Mutating a nanobody against the bacterial protein TdcF

The surface of TdcF covered by this nanobody was largely polar. It took in a helical stretch with both charged and hydrophobic side chains, a loop of small residues leading into another helix, and neighboring loops bearing aspartate and arginine. All structures and binding outcomes described here were computed predictions, and none was measured.

Target sequence: MSIKRYGTPTKPGALPFSKAAGADGWLFVSGQVPRDADGEIVTGNITVQARVTLENLKKVLESAGYSLEDVVRVNVFLDDPRDFAGFNKVYAQFFTAEHAPARVCVQAMMMSDLRVEVDCVAYKKD

Starting nanobody: QVQLQESGGGLVQAGGSLRLSCAASGSTSNFYEMGWYRQAPGKQRELVAAIFSSGRTFYANSVKGRFTISRDNAANTVYLQMNSLKPEDTAVYYCNVILFLSFYDSREYWGQGTQVTVSS

Predicted complex (target, then binder):
């Protein structure tokens, strides 16, 4: 079985990572941040940034033929742990208790000036 | 029951200055984040500036270098100093706060808004 890659870099000198890569029904999605369609960070509180980030995660999954219900694992990185409750209110609008993935949520200093980054692993029998 | 009282809006000529204030009452608990959003007619509400209890600040690119956010923790009050005002800054400005009660309980509150009008 070969590895399928989504959103692979095309320019010389671009950093060597794809938006997602997978094999054998597994999909590994790169960290999503609160960027809009123009690639700019959407400023706002955790409610704003979590929504944009989780919508971006959903879009990457869908571009590869997966849905949020296929998600097995979520990694959540918060710039400030006091955003935990606010993040969870938005998160619950995307992931239901019935299909809840395994999750970790930790504080981390991220590479850009933003409040949240999320990645995931999905599985779909195929 | 947090209540927010905004003040300082009004009409000003382009190039002028205004200072917005927002006083929070009804709770003595920790205000983790305080900030200002604005909404012009026909547009979505957008962040202008935010300040955390740590003193860390965020600014929209359109106001960076012209606006300064500050807070008085003893008074539970957030300020927005707006200098070099432009007609594009015309909007209703809303105060927003996040009350941190615990890692499992935080609450968001909004003010009623104050009009800022910048004439050319």

Residues were numbered sequentially along each chain, without an antibody numbering scheme. At the start, the binder's CDR1 loop met target Asp80, Arg82, Asp83 and Arg115, while CDR2 reached Asp79, Arg82, Asp113 and Arg115. CDR3 ran along the target helix from Pro81 to Lys89 and hydrogen-bonded to Asn45. The binder's framework residues Tyr37 and Leu47 covered the target loop from Thr43 to Asn45.

With Ser106Arg + Glu108Leu in CDR3, the target was predicted to be engaged far worse than by the starting design. Binder Ser106 had made a backbone hydrogen bond to target Lys89, and Glu108 had hydrogen-bonded to target Asn45. The variant could not be placed reliably, so its contacts were unknown. Leucine could not have replaced the glutamate's bond, and arginine may have been unwelcome near a lysine.

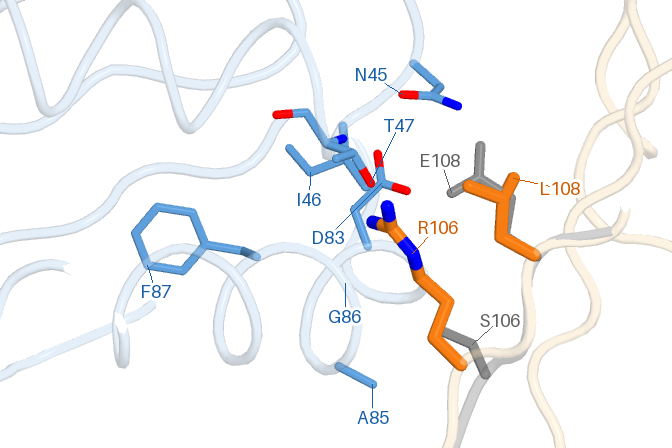
Ser106Arg + Glu108Leu overlaid on the earlier pose near target Asn45, Thr47 and Ala85, with old side chains gray, new ones orange and target residues blue. The close-ups each come from a single predicted structure, whose polar contacts are dashed; some don't hold up in repeat predictions, and the text doesn't count them.

Judged against the starting design, the Arg56Leu + Phe103Asn variant's modelled hold was far looser. In CDR2, Arg56 had formed salt bridges with target Asp79 and Asp113. In CDR3, Phe103 had rested against target Pro81 and Arg82, its backbone bonded to that of Ala85. No dependable pose emerged, and losing either the charge or the ring could have been responsible.

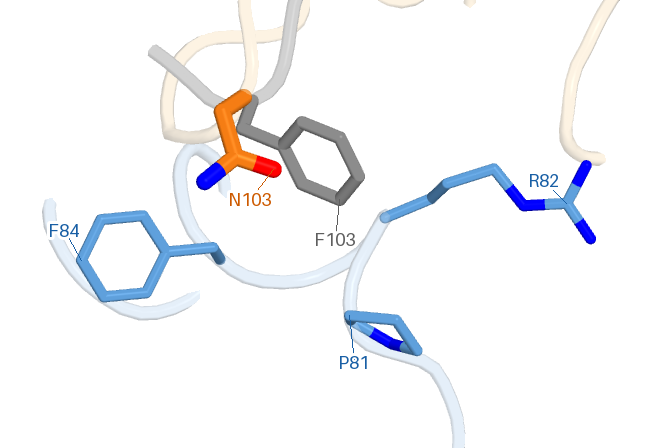
Phe103Asn overlaid on the earlier pose, beside target Pro81, Arg82 and Phe84.

When Asp105Glu + Glu108Ser was built into CDR3, the binder was predicted to be a looser partner. Binder Asp105 had only grazed target Ala85, whereas serine at 108 was perhaps too short to keep the bond to target Asn45. The variant's position was too uncertain to check this.

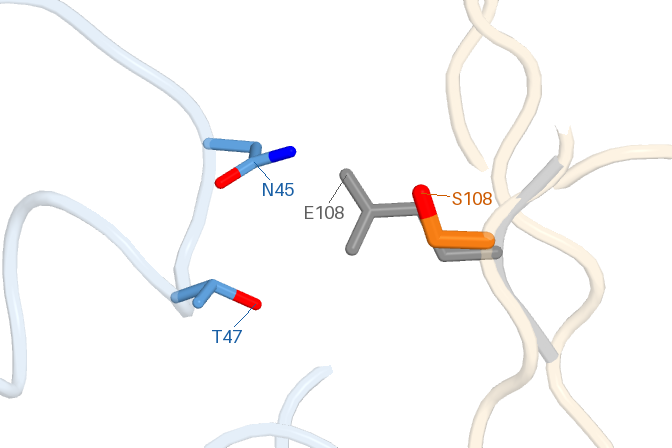
Glu108Ser on the earlier pose, with target Asn45 and Thr47.

With Tyr32Leu + Glu33Gln + Ser53Leu in place, computed binding was far worse. In CDR1, Tyr32 had lain against target Asp80, Arg82 and Asp83 and hydrogen-bonded to Asp83, while Glu33 had paired with target Arg115 despite sitting near the like-charged Asp83. Ser53 in CDR2 had hydrogen-bonded to target Arg82. The new contacts were unresolved, but removing so much polar chemistry probably suited this charged patch poorly.

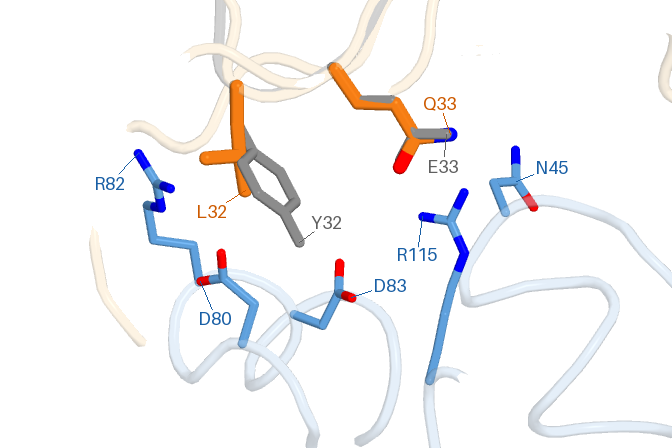
Tyr32Leu + Glu33Gln on the earlier pose, near target Asp80, Arg82, Asp83 and Arg115.

Compared with the starting design, Tyr32Phe + Asn96Ala + Phe103Asn had a far looser predicted grip, with no settled pose. The mutations removed the binder's tyrosine hydroxyl near target Asp83, the CDR3 amide that had bonded to target Asn45, and the ring that had met target Pro81 and Arg82. Their separate costs could not be distinguished.

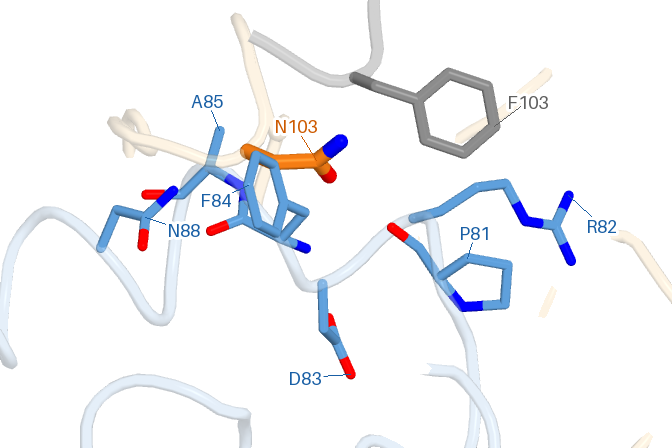
Phe103Asn on the earlier pose, alongside target Pro81, Arg82, Phe84 and Ala85.

Introducing Phe52Thr + Phe100Asn gave the target a far tighter predicted partner. Phe52 in CDR2 had leaned on target Arg115, whereas Thr52 only brushed target Arg82. Phe100 in CDR3 had packed against Arg82, and Asn100 instead hydrogen-bonded to its backbone. Elsewhere, binder Ser54 gained a hydrogen bond to Arg82, Ile98 settled against target Asn45, and Phe58 moved from target Asp113 to Arg115. Binder Phe103 lost its contact with Arg82 and its backbone bond to target Ala85. The smaller, polar side chains may have let the loops seat more favorably, though neither mutation was tested alone. Both were carried forward as the best design so far.

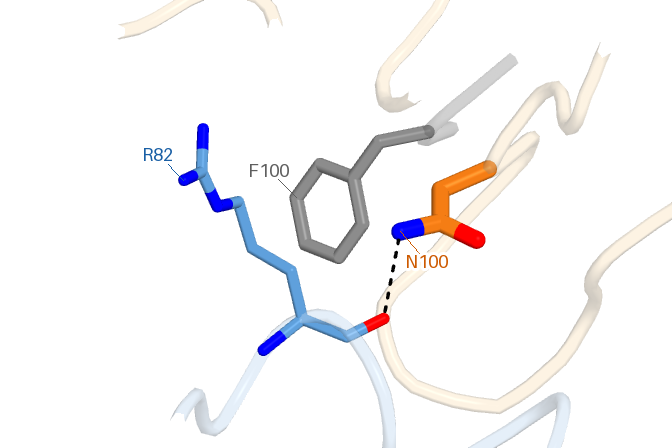
Phe100Asn beside target Arg82.

With Tyr32Ser + Ser53Val + Asp105Glu added, the target was predicted to be engaged far worse than by the best design so far. No trustworthy arrangement was found. Serine at binder position 32 probably could not cover target Asp80, Arg82 and Asp83 as tyrosine had, and valine lacked the hydroxyl that Ser53 had offered to Arg82. Binder Asp105 had little contact to lose.

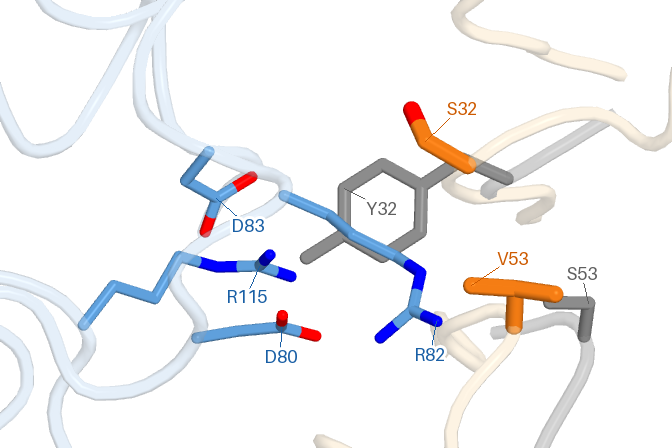
Tyr32Ser + Ser53Val near target Asp80, Arg82 and Asp83.

Against the best design so far, the modelled hold of Asn100Leu + Ser106Thr + Arg107Glu was far looser, and its placement was unclear. In CDR3, leucine could not reproduce the asparagine's bond to the backbone of target Arg82. Branched threonine may have crowded the spot where binder Ser106 met target Ala85 and Lys89. Reversing the charge of binder Arg107, which lay near Lys89, looked favorable in principle but did not rescue the combination.

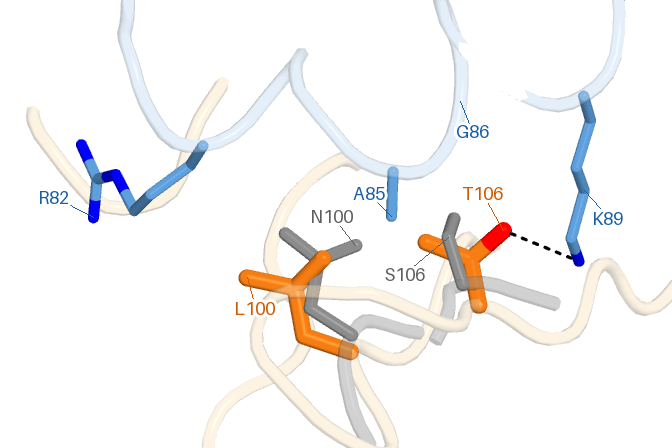
Asn100Leu + Ser106Thr with target Arg82, Ala85 and Lys89.

Once Tyr32His + Thr52Glu + Arg107Ile was introduced, the binder was expected to be a far looser partner. Histidine may have fallen short of the tyrosine's contacts with target Asp80, Arg82 and Asp83. Glutamate at binder position 52 added charge near target Arg82 and its acidic neighbors, while isoleucine removed the like charge near target Lys89. Without a credible pose, the cause stayed open.

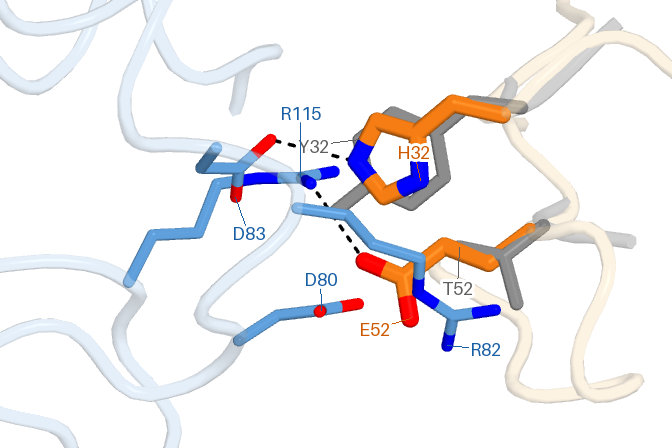
Tyr32His + Thr52Glu among target Asp80, Arg82, Asp83 and Arg115.

With Phe58Trp + Arg107Glu in place, predicted engagement was about as good as in the best design so far. In CDR2, Trp58 kept the packing against target Arg115 and added a hydrogen bond to Asp113, something an indole can donate and a phenyl ring cannot. Binder Glu107 removed the like-charge pairing with target Lys89 but scarcely reached it. The contacts did not explain the lack of gain, and neither mutation was kept. The result did suggest that Arg107Glu had not been the main problem in its earlier combination.

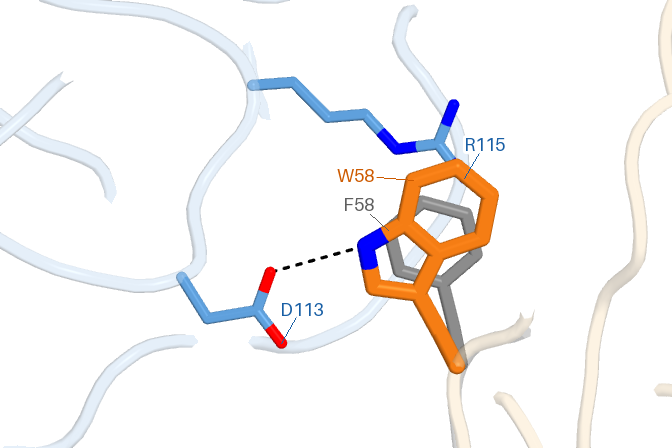
Phe58Trp with target Asp113 and Arg115.

Relative to the best design so far, Tyr32Arg + Phe103Leu + Ser106Leu had a far weaker computed hold and no well-defined pose. Arginine at binder position 32 might have paired with the target's aspartates, but it also faced target Arg82. The leucines replaced the binder's Phe103 ring, by now against target Phe84, and the small Ser106 beside target Ala85, where extra bulk may not have fitted.

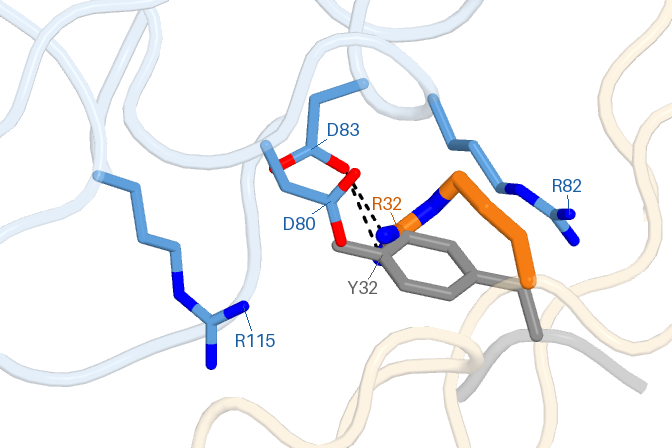
Tyr32Arg near target Asp80, Arg82 and Asp83.

Building in Arg56Trp + Tyr104Phe + Ser106Asn gave the target a far looser modelled partner. Tryptophan could not supply the salt bridges from binder Arg56 to target Asp79 and Asp113. Binder position 104, which had packed against target Phe84, kept its ring but lost its hydroxyl, and position 106 grew beside target Ala85. The lost charge was a plausible cause, although the new contacts could not be established.

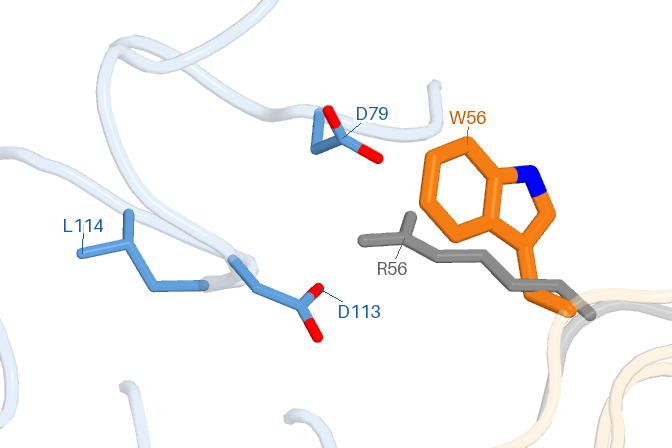
Arg56Trp on the earlier pose, with target Asp79, Asp113 and Leu114.

With Ile98Arg + Tyr104Lys in CDR3, the target was predicted to be held far less well. Binder Ile98 had rested on target Asn45, and Tyr104 on target Phe84. Long, flexible, charged side chains were probably poor substitutes for that packing, though no reliable structure was available to show it.

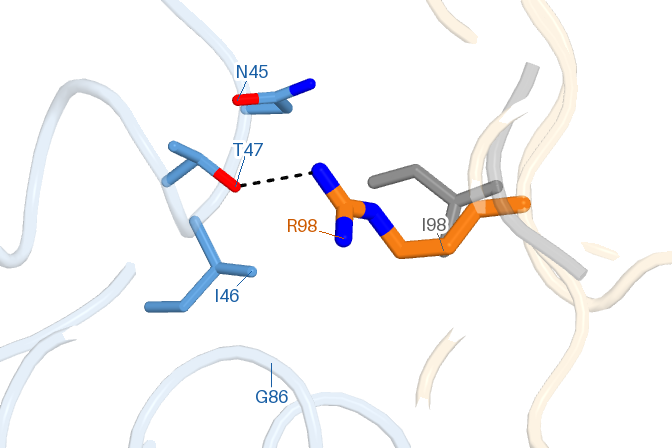
Ile98Arg near target Asn45, Ile46, Thr47 and Gly86.

Judged against the best design so far, the predicted grip of Ile98Leu + Ser106Pro was far looser. Leucine changed the branching of the side chain beside target Asn45. Proline restricted the binder's backbone where it had hydrogen-bonded to target Lys89, and may have distorted CDR3. Where the variant sat remained uncertain.

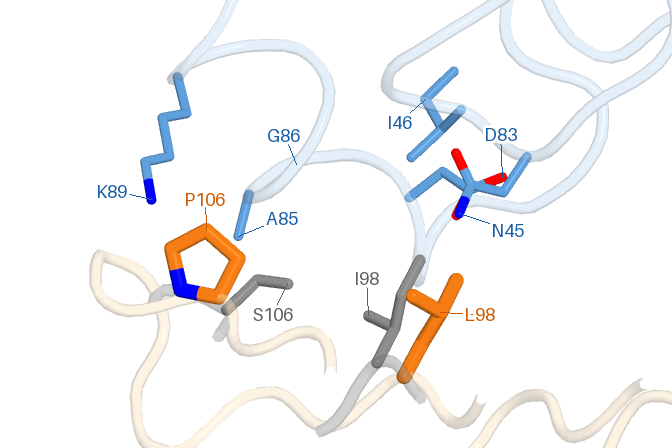
Ile98Leu + Ser106Pro with target Asn45, Ala85 and Lys89.

When Thr52Trp + Ser54Thr + Phe58Trp was engineered into CDR2, the binder became a tighter predicted partner. Trp52 packed against target Arg115, where threonine had only skimmed Arg82. Binder Trp58 left Arg115 to lie against target Thr43 and hydrogen-bond to Asp113, while Thr54 gave up the serine's bond to target Arg82. Binder Tyr32 gained a hydrogen bond to target Asp80, Tyr37 gained packing against target Gly44, and Leu47 made a backbone bond to target Thr43. Binder Arg56 lost its salt bridge to Asp113. The large rings may together have filled this edge of the interface better, since Phe58Trp had brought no gain when paired with Arg107Glu. All three mutations were carried forward.

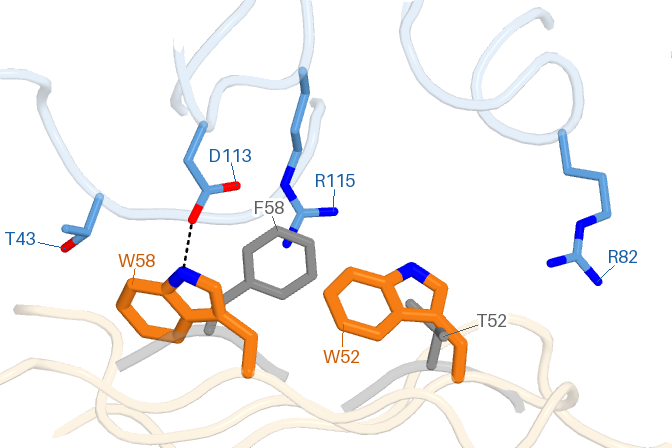
Thr52Trp + Phe58Trp with target Thr43, Arg82, Asp113 and Arg115.

With Tyr32Thr + Phe103Ser + Glu108Leu added, modelled engagement was far worse than in the best design so far, and no convincing pose was obtained. The binder lost the tyrosine bonded to target Asp80 and Asp83, the ring against target Phe84, and the glutamate bonded to target Asn45 and Thr47. Any of these losses could have mattered.

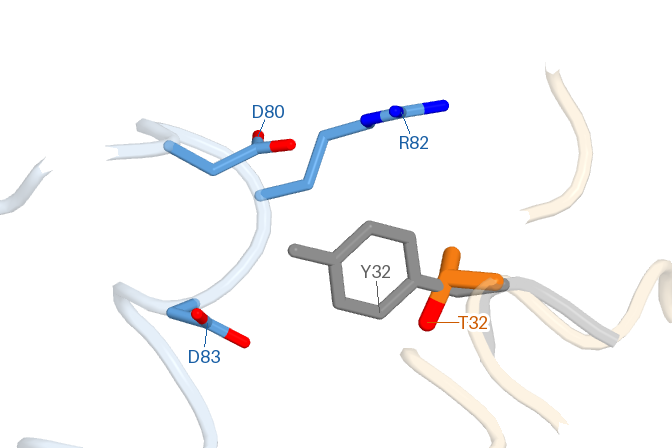
Tyr32Thr on the earlier pose, beside target Asp80, Arg82 and Asp83.

The best design overall carried Phe52Trp + Ser54Thr + Phe58Trp + Phe100Asn relative to the start. It was predicted to bind far better than the starting nanobody, with moderate confidence in the modelled interface.

Final nanobody: QVQLQESGGGLVQAGGSLRLSCAASGSTSNFYEMGWYRQAPGKQRELVAAIWSTGRTWYANSVKGRFTISRDNAANTVYLQMNSLKPEDTAVYYCNVILNLSFYDSREYWGQGTQVTVSS

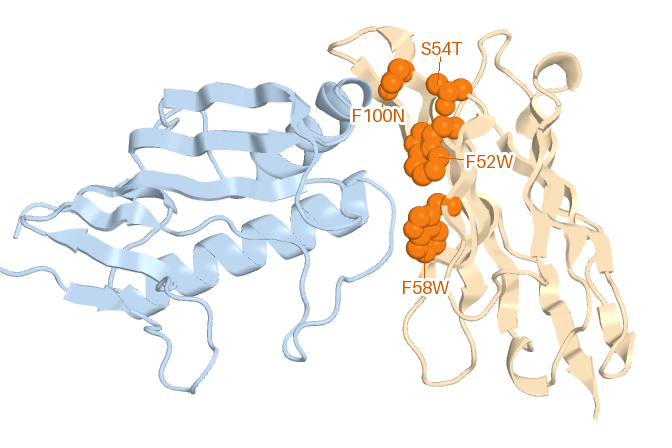
The whole final complex, with the target pale blue, the binder pale orange and side chains that differ from the start as orange spheres.

The predictions favored a binder that met the target's Asp80, Arg82 and Asp83 patch with hydrogen bonds, using tyrosine at 32, serine at 53 and asparagine at 100. Around target Arg115, Asp113 and Thr43, they favored tryptophans at binder positions 52 and 58, although threonine at 52 had also belonged to an improved design. Binder Glu33 and Arg56 supplied opposite charges for target Arg115 and Asp79. Along the target helix, the preferred arrangement had aromatic residues at 103 and 104 against Phe84 and a small serine at 106 beside Ala85 and Lys89. The target stretch around Asn45 was served by polar groups on binder Tyr37, Asn96 and Glu108, with packing from Leu47 and Ile98.

The changes to avoid, by these predictions, were replacing binder Tyr32, removing the charge at 56 or 108, stripping the rings from 103 or 104, and exchanging Ile98 or Ser106. Every variant combined mutations, so these preferences were inferred from groups of changes, and none was established for a single position alone.